# Mutating a minibinder against NifU-like protein

The target is NifU-like protein.

Target sequence: MQYTEKVMEHFMNPHNVGVIENPSGYGKVGNPSCGDIMEIFIKVEDNIITDVKFRTFGCASAIASSSVSTELIMGKTVDEALALTNKKVVEALGGLPPVKMHCSVLAEEAIKLAIEDYLSKKDKKEEK

Starting binder sequence: RSYKELVLNYIDFIKESGLDSKSAVAAFDEFFEDLREFIESNGDDDEELLEELTELREDFKEEYLNQ

Structure prediction before any mutation:
Amino acid sequence: MQYTEKVMEHFMNPHNVGVIENPSGYGKVGNPSCGDIMEIFIKVEDNIITDVKFRTFGCASAIASSSVSTELIMGKTVDEALALTNKKVVEALGGLPPVKMHCSVLAEEAIKLAIEDYLSKKDKKEEK
Amino acid sequence: RSYKELVLNYIDFIKESGLDSKSAVAAFDEFFEDLREFIESNGDDDEELLEELTELREDFKEEYLNQ
């Protein structure tokens, strides 16, 4: 299996690893049987993502996809981050092996879940 | 950063994660297989290194499966 230099850079030195204790939104994807588990934490202020943290357990592709995705959405609006696609993740990494493409999809899904979590909490707050 | 150090750091990362034994073993196995393939494709795969890394893998799995 061959990974790009960009994938290996993120695998060896991932960016934004950690948790946010009281996040604006939280997303978790993956299952124990596949070995890949991704958690994404976001902080949102004035419709802007001001902080992003992740924890990812699994292969190099999963770790790199999460790491680069946090960089792609940092400083973006909620709508811009929601529009992130797995294709953009793969492009930022310079490509992924065909058998690992699902890791970019997991990263997209984790981010969508974190944003949806934020939006659901925001809607409840506004109703009250 | 050495390959052994990378494996030891990842083991610590998994231990701090709160994953159950099955999830922890699956995550480590995927990480280890990718790392082993990378080492071999880079030509860094001397037998002493690979044996040492395999022992770390077996020690980790034994610890988690005996919970």
């Amino acid at each position: 299996m061959q990974y790009t230099e960009k994938v290996m850079e993120h695998f060896m030195n991932p960016h934004n690893v950690g948790v946010i204790e009281n996040p604006s939104g939280y997303g978790k994807v993956g299952n124990p049987s596949c070995g890949d588990i991704m958690e994404i934490f976001i902080k949102v202020e004035d419709n802007i993502i001001t902080d992003v943290k992740f924890r990812t357990f699994g292969c190099a592709s999963a770790i790199a996809s999460s790491s680069v995705s946090t960089e792609l959405i940092m400083g973006k609006t909620v709508d811009e981050a929601l529009a992130l696609t797995n294709k953009k993740v793969v492009e930022a990494l310079g490509g992924l092996p065909p058998v690992k493409m699902h890791c970019s999809v997991l990263a997209e899904e984790a981010i969508k879940l974190a944003i949806e979590d934020y939006l659901s909490k925001k809607d409840k707050k506004e109703e009250k | 950063r050495s390959y052994k150090e990378l494996v030891l750091n990842y083991i610590d990362f998994i231990k701090e994660s709160g994953l159950d034994s099955k999830s922890a073993v699956a995550a480590f196995d995927e990480f280890f297989e990718d790392l082993r393939e990378f080492i071999e494709s880079n030509g860094d795969d001397d037998e002493e290194l690979l044996e040492e890394l395999t022992e770390l893998r077996e020690d980790f799995k034994e610890e988690y499966l005996n919970q």

All structures and binding outcomes here are computed predictions, and none has been measured.

## 1. S17G

Problem: Binder Ser17, in helix 1, rests against target Phe57. What happens when S17G removes its side chain?

Solution: Predicted binding is essentially unchanged, and the starting design remains the running best. Gly17 only grazes target Phe57, which suggests that the serine contact is worth little.

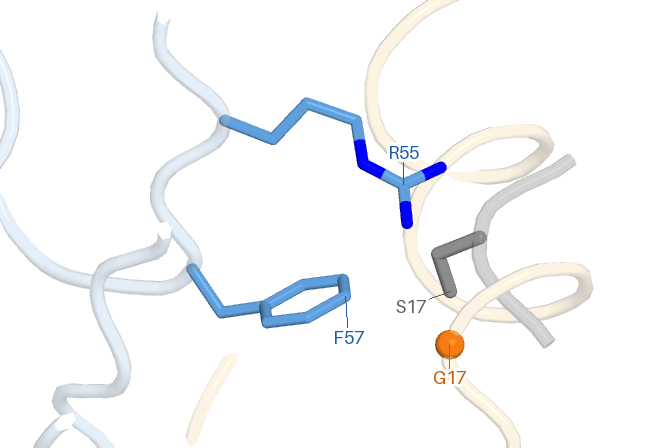
S17G beside target Arg55 and Phe57, with the old side chain in gray, the new residue in orange and the target's residues in blue. Throughout, dashed lines are the polar contacts of just the one model drawn; the description keeps to bonds found in a majority of the models.

## 2. D34K

Problem: Binder Asp34, in helix 2, hydrogen-bonds to the target's Tyr3 and Ala60 backbone and forms a salt bridge with its Lys100. How does the charge reversal D34K fare?

Solution: Predicted binding is reduced, so Asp34 stays. The candidate has no reliable modelled pose from which to read new contacts. Lysine probably fits poorly because it cannot accept hydrogen bonds as aspartate does and brings positive charge toward target Lys100.

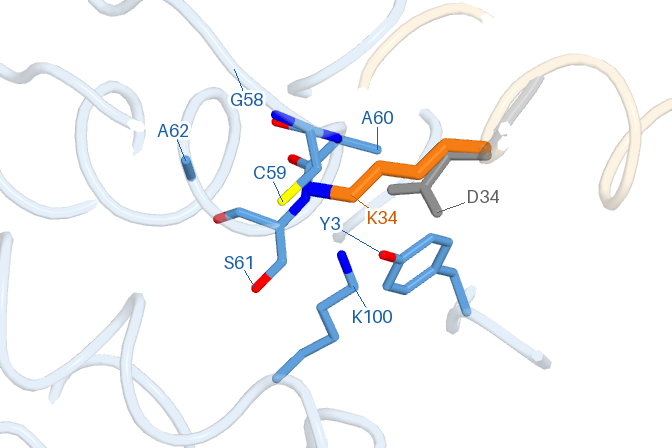
D34K laid onto the earlier design's pose, near target Tyr3, Ala60 and Lys100.

## 3. F13L

Problem: Binder Phe13, in helix 1, lies against target Phe57. What follows when F13L trades its ring for a smaller, branched side chain?

Solution: Predicted binding is improved, and F13L enters the running best. Leu13 keeps target Phe57 and adds target Val17 and Arg55, while binder Ile14 now meets Phe57 too. Leucine seems to fit this surface more closely, letting its neighbor settle in.

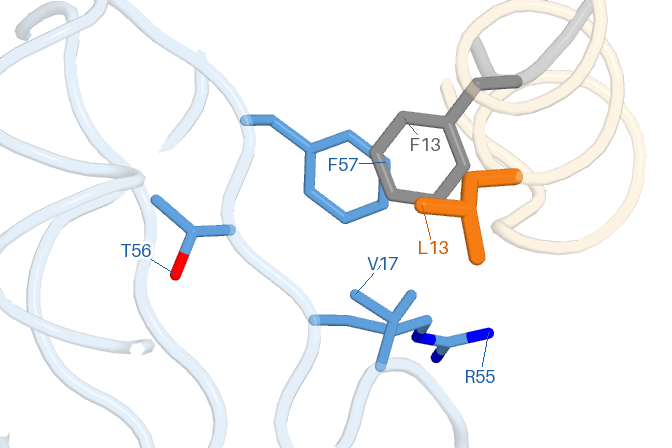
F13L with target Val17, Arg55, Thr56 and Phe57.

## 4. A26H+E30S

Problem: In binder helix 2, Ala26 has no steady target contact, while Glu30 touches the target's Gly58 and Cys59 and lies near its like-charged Asp36. What does A26H+E30S do?

Solution: The candidate comes out ahead in the prediction, and both mutations are carried forward. His26 reaches target Gly35, Ser30 keeps target Gly58 and Cys59, and binder Tyr10 gains a hydrogen bond to the target's Thr56 backbone. Added contact or relief of charge repulsion could be responsible, and this candidate alone cannot separate them.

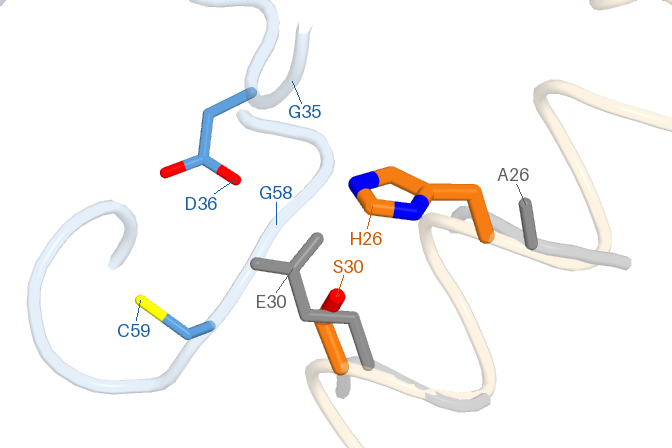
A26H+E30S with target Gly35, Asp36, Gly58 and Cys59.

## 5. L19R

Problem: Binder Leu19, in the loop after helix 1, leans on target Phe57. How does L19R, which adds length and charge, compare?

Solution: Predicted binding is sharply reduced, and Leu19 stays. Arg19 touches target Ile37 and Phe57, but binder Tyr10 loses target Ile63 and its bond to the target's Thr56 backbone. A long, charged side chain likely suits this nonpolar patch poorly and shifts the binder.

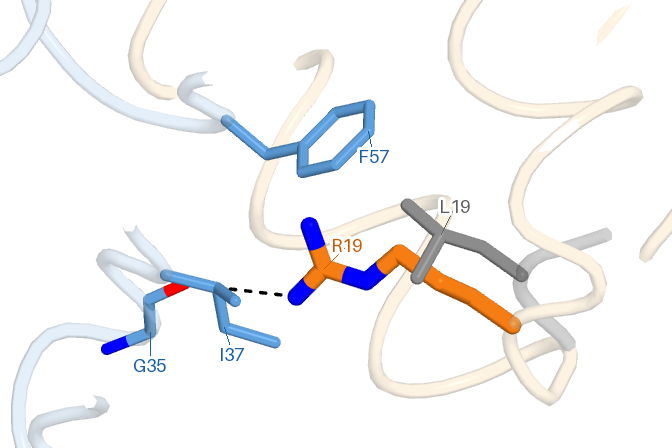
L19R with target Gly35, Ile37 and Phe57.

## 6. S23D+A27L

Problem: In helix 2 of the running best, Ser23 has no lasting target contact and Ala27 sits against target Phe57. What is the effect of S23D+A27L?

Solution: The pair comes out behind in the prediction and is dropped. Both new residues touch target Pro32, and Leu27 also meets target Gly35 and Phe57. Some contacts form elsewhere, but binder Tyr10 loses target Thr56 and Ile63, and binder Leu13 loses target Val17. The larger leucine may reseat the binder, though neither mutation is tested alone.

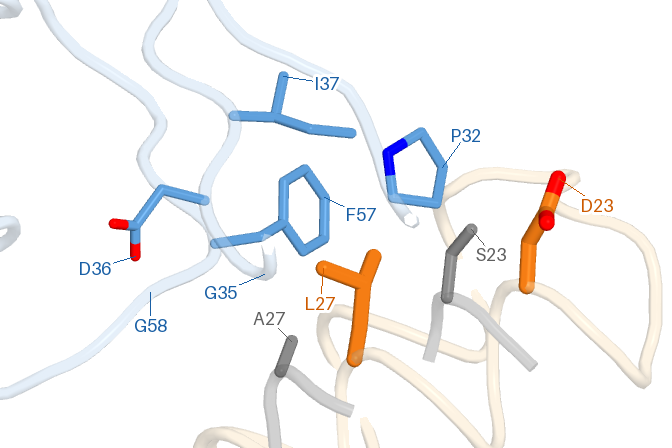
S23D+A27L with target Pro32, Gly35 and Phe57.

## 7. S30E

Problem: Binder Ser30 touches target Gly58 and Cys59. What happens when S30E restores the original glutamate while binder His26 remains?

Solution: Predicted binding is about the same, and the running best keeps Ser30. Glu30 touches the same residues and again lies near target Asp36, while binder Tyr10 loses its bond to target Thr56. Neither that repulsion nor that bond appears decisive, which points to A26H as the main source of candidate 4's gain.

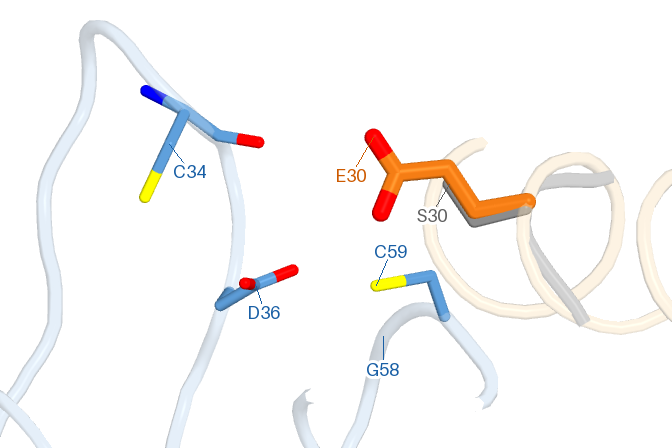
S30E with target Cys34, Asp36, Gly58 and Cys59.

## 8. F38I

Problem: Binder Phe38, in helix 2, lies against Met8 and Met12 on a target helix. How does F38I, still hydrophobic but differently shaped, fare?

Solution: Predicted binding is reduced, so the mutation is set aside. Ile38 touches target Tyr3, Met8 and Phe11 but gives up Met12, and binder Tyr10 loses its bond to target Thr56. A flat ring probably spans the two methionines better than a shorter, branched side chain.

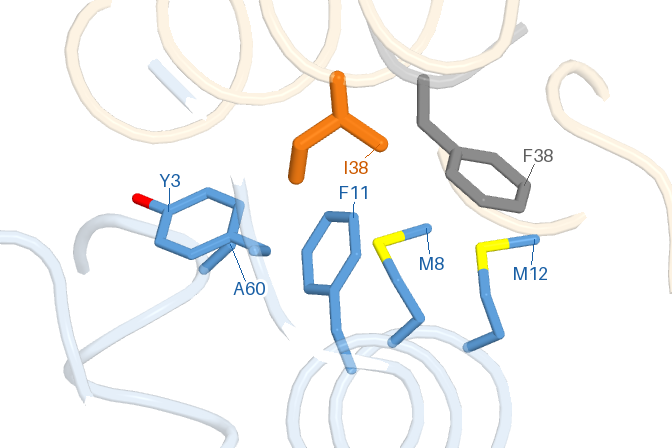
F38I with target Tyr3, Met8, Phe11 and Met12.

## 9. S23E

Problem: Binder Ser23 makes no steady contact with the target. What does the longer, acidic side chain of S23E bring?

Solution: The candidate is roughly level in the prediction, and Ser23 stays. Glu23 reaches target Ile37 to no evident benefit. Tolerance of an acid here hints that A27L is the costly part of candidate 6, although glutamate is not aspartate.

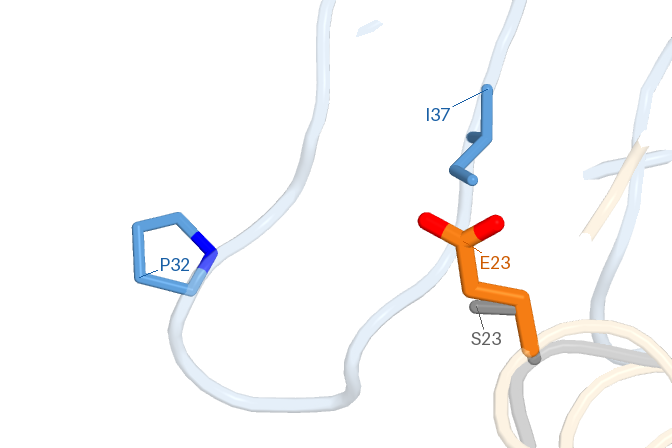
S23E with target Pro32 and Ile37.

## 10. L19F

Problem: Binder Leu19 contacts target Phe57 from the loop. What happens when L19F sets one aromatic ring beside another?

Solution: The candidate comes out far behind in the prediction and is discarded. Phe19 touches target Ile37 and Phe57, but binder Ala27 loses Phe57 and binder Tyr10 loses its bond to target Thr56. Since arginine and phenylalanine both fare badly, size or shape is a likelier shared cause than charge.

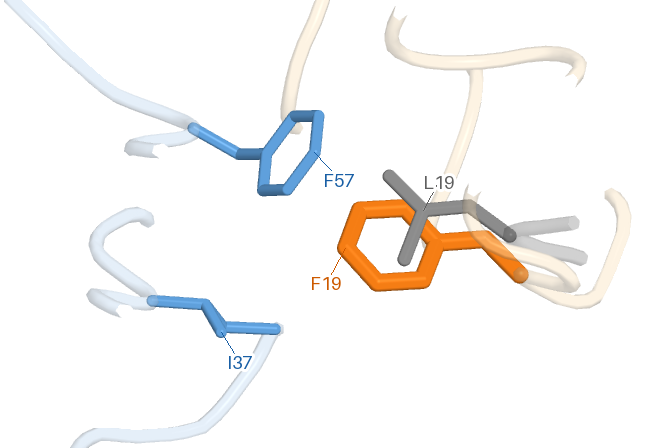
L19F with target Ile37 and Phe57.

## 11. S17G

Problem: Binder Ser17 still rests on target Phe57. How does S17G fare now that the running best has Leu13 one turn away?

Solution: Predicted binding is again about unchanged, and Ser17 remains. Gly17 only brushes target Arg55 and Phe57, while the backbone of binder Glu16 gains a hydrogen bond to that arginine. The changes may offset each other, or both may be minor.

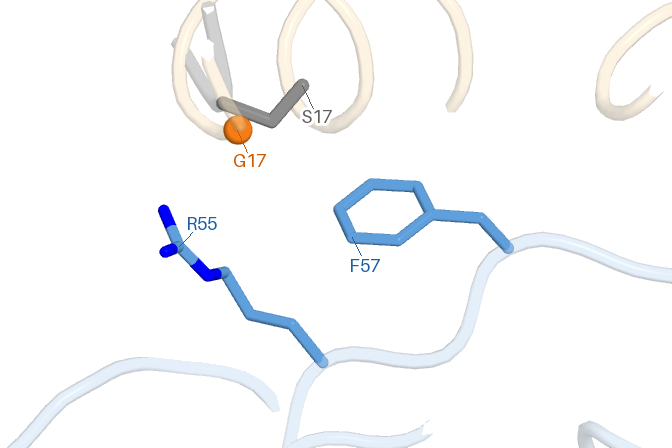
S17G with target Arg55 and Phe57.

## 12. D12E

Problem: Binder Asp12, in helix 1, has no regular partner on the target. What comes of lengthening it by one carbon with D12E?

Solution: Predicted binding is effectively unchanged, so Asp12 stays. Glu12 finds no partner either, and keeping the same charge outside the contact surface presumably alters little.

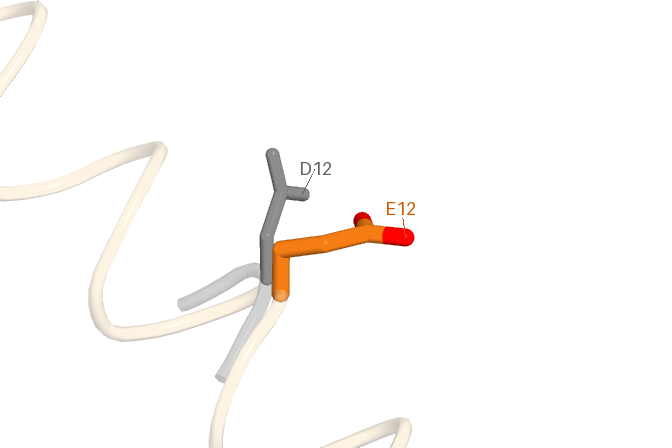
D12E, with no target residue close enough to be drawn.

## 13. L13Q+S30W

Problem: Binder Leu13 touches target Val17, Arg55 and Phe57, and binder Ser30 touches target Gly58 and Cys59. How does L13Q+S30W compare with the running best?

Solution: Predicted binding is reduced, and neither mutation is kept. Gln13 only skims leucine's partners, whereas Trp30 keeps serine's and adds target Gly35. Binder Tyr10 gains target Phe57 but loses its bond to target Thr56. Weaker hydrophobic packing at position 13 is a plausible cause, but the bulky tryptophan may also contribute.

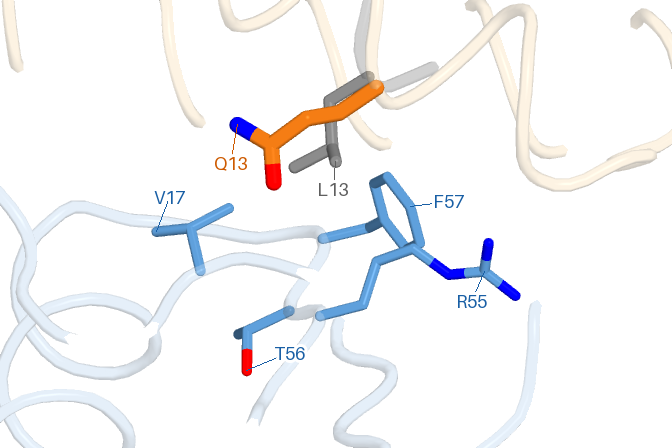
L13Q with target Val17, Arg55, Thr56 and Phe57.

## 14. E16Q+D34R

Problem: Binder Glu16, in helix 1, grazes target Arg55, while binder Asp34 sits against target Tyr3 and Ala60 and hydrogen-bonds to both. What does E16Q+D34R do?

Solution: Predicted binding is greatly reduced, and the running best stands. No dependable pose emerges, so the new contacts are unknown. E16Q is not tested alone, but the resemblance to D34K suggests that replacing the aspartate with a long, positive side chain is the main cause.

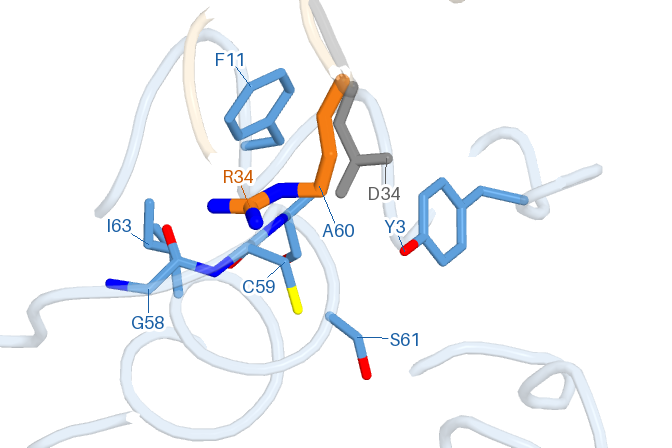
D34R laid onto the earlier design's pose, near target Tyr3, Phe11 and Ala60.

## 15. F38Y

Problem: Binder Phe38 spans target Met8 and Met12. What is the effect of adding a hydroxyl to its ring with F38Y?

Solution: The candidate comes out ahead in the prediction and becomes the running best. Tyr38 lies against the same methionines, and no new hydrogen bond to the target appears, so the contacts do not explain the gain.

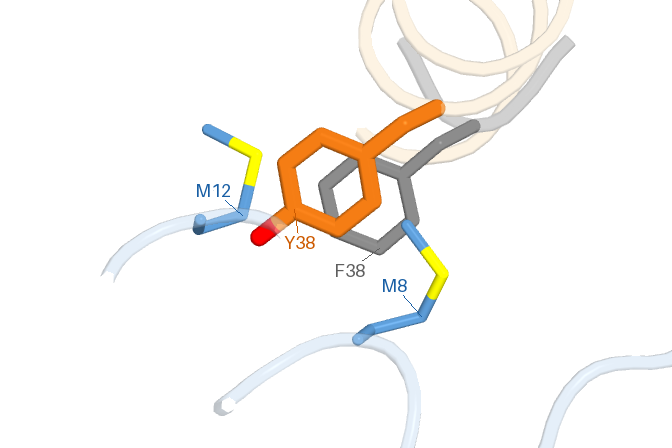
F38Y with target Met8 and Met12.

## 16. Y38Q

Problem: Binder Tyr38 now covers target Met8 and Met12. What follows when Y38Q offers a polar group without the ring?

Solution: Predicted binding is reduced, and Tyr38 is retained. Gln38 keeps only target Met8, and binder Glu37 loses a hydrogen bond to the target's Met1 backbone. Like isoleucine, glutamine lets go of target Met12, supporting the idea that an aromatic ring best bridges the methionines.

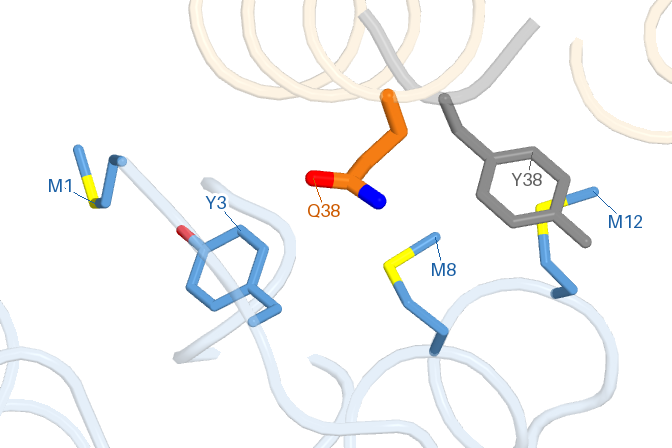
Y38Q with target Met1, Tyr3, Met8 and Met12.

## 17. A27F

Problem: Binder Ala27 places its methyl group against target Phe57. How does the much larger side chain of A27F fare?

Solution: It comes out far behind in the prediction, so Ala27 stays. Phe27 touches target Gly35, Asp36, Ile37 and Phe57, but binder His26 loses target Gly35, and binder Tyr10 loses target Thr56 and Ile63. As leucine may in candidate 6, the ring seems to act as a wedge, gaining local contacts at the expense of the wider fit.

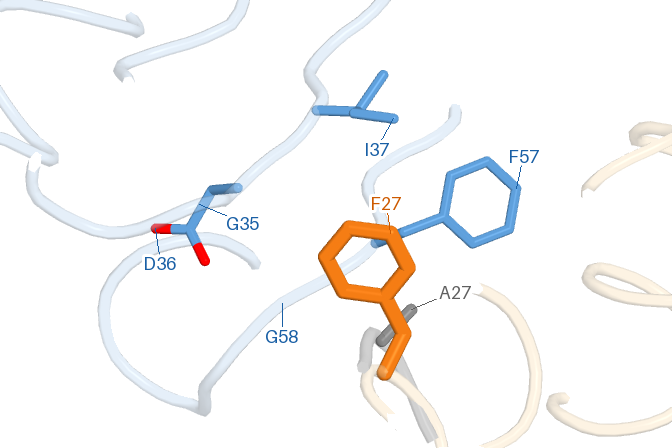
A27F with target Gly35, Asp36, Ile37 and Phe57.

## 18. N9E

Problem: Binder Asn9, in helix 1, has no persistent target contact. What happens when N9E adds a negative charge?

Solution: Predicted binding is about unchanged, and Asn9 is kept. Glu9 also lacks a steady partner, which probably explains the result. Binder Arg1 gains a hydrogen bond to the target's Met12 backbone without evident benefit.

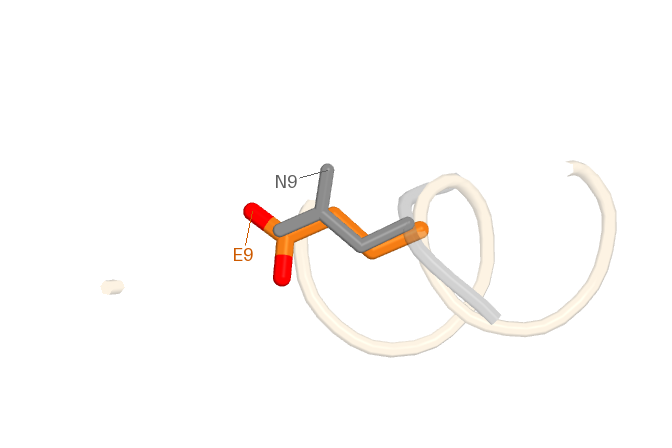
N9E, with no target residue near enough to be shown.

## 19. L6R

Problem: Binder Leu6, in helix 1, rests on target Met12. What does L6R, a swap from hydrophobic to charged, do here?

Solution: Predicted binding is improved, and L6R joins the running best. Arg6 lies along target Met12 and Pro14 and hydrogen-bonds to the backbone of target Phe11 and Met12. Its carbon chain likely preserves the packing while its charged tip reaches carbonyl oxygens near the end of the target helix.

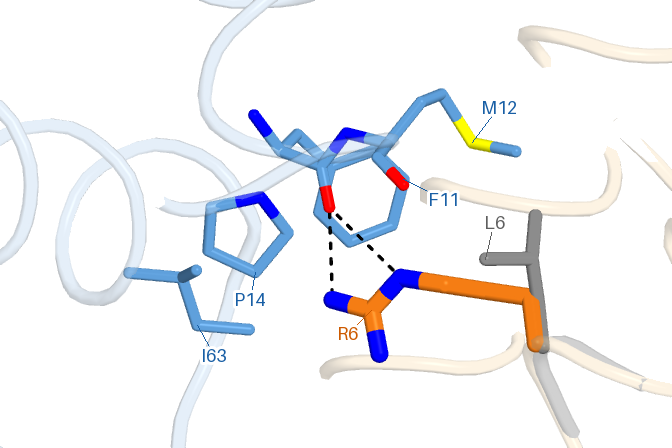
L6R with target Phe11, Met12, Pro14 and Ile63.

## The final design and what the target wants

The best design overall is candidate 19, which carries L6R+F13L+A26H+E30S+F38Y. It comes out far ahead of the starting design in the prediction, and its interface is modelled with confidence.

Final binder sequence: RSYKERVLNYIDLIKESGLDSKSAVHAFDSFFEDLREYIESNGDDDEELLEELTELREDFKEEYLNQ

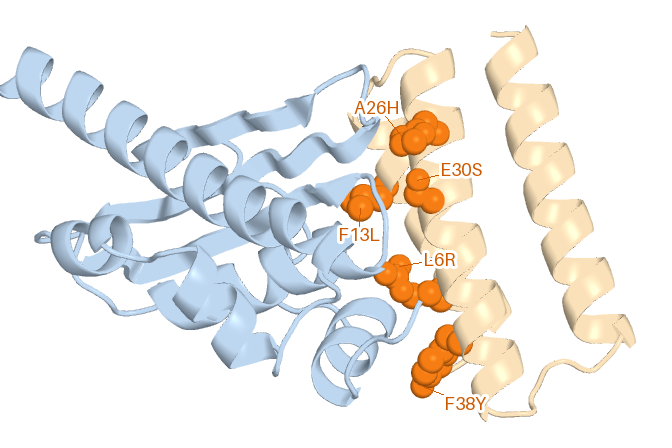
The whole final complex, with the target in pale blue, the binder in pale orange and the side chains that differ from the start as orange spheres.

The predictions favor a snug, mostly nonpolar collar around target Phe57, formed by binder Leu13, Ile14, Ser17, Leu19 and Ala27. Leucine is preferred to phenylalanine at both 13 and 19, and position 27 does best small. Nearby, binder His26 touches target Gly35 and hydrogen-bonds to the target's Cys34 backbone. Binder Tyr10 bonds to the backbone of target Thr56 and Gly58 and touches target Ile63, though no candidate tests a replacement.

Along the target helix bearing Met8, Phe11 and Met12, the predictions favor an aromatic ring at binder position 38, preferably tyrosine, and an arginine at position 6 that both packs and bonds to the backbone. Binder Tyr3, Phe31 and Leu35, all untested, add packing there. Binder position 34 does best with its short, acidic aspartate, bonded to target Tyr3 and Ala60.

Binder positions 9, 12, 17, 23 and 30 tolerate the single mutations tried. The predictions argue against positive charge at 34, extra bulk at 19 or 27, loss of the ring at 38 and, less certainly, a polar residue at 13. They favor side chains that fit the available space over larger ones that touch more of the target but displace their neighbors.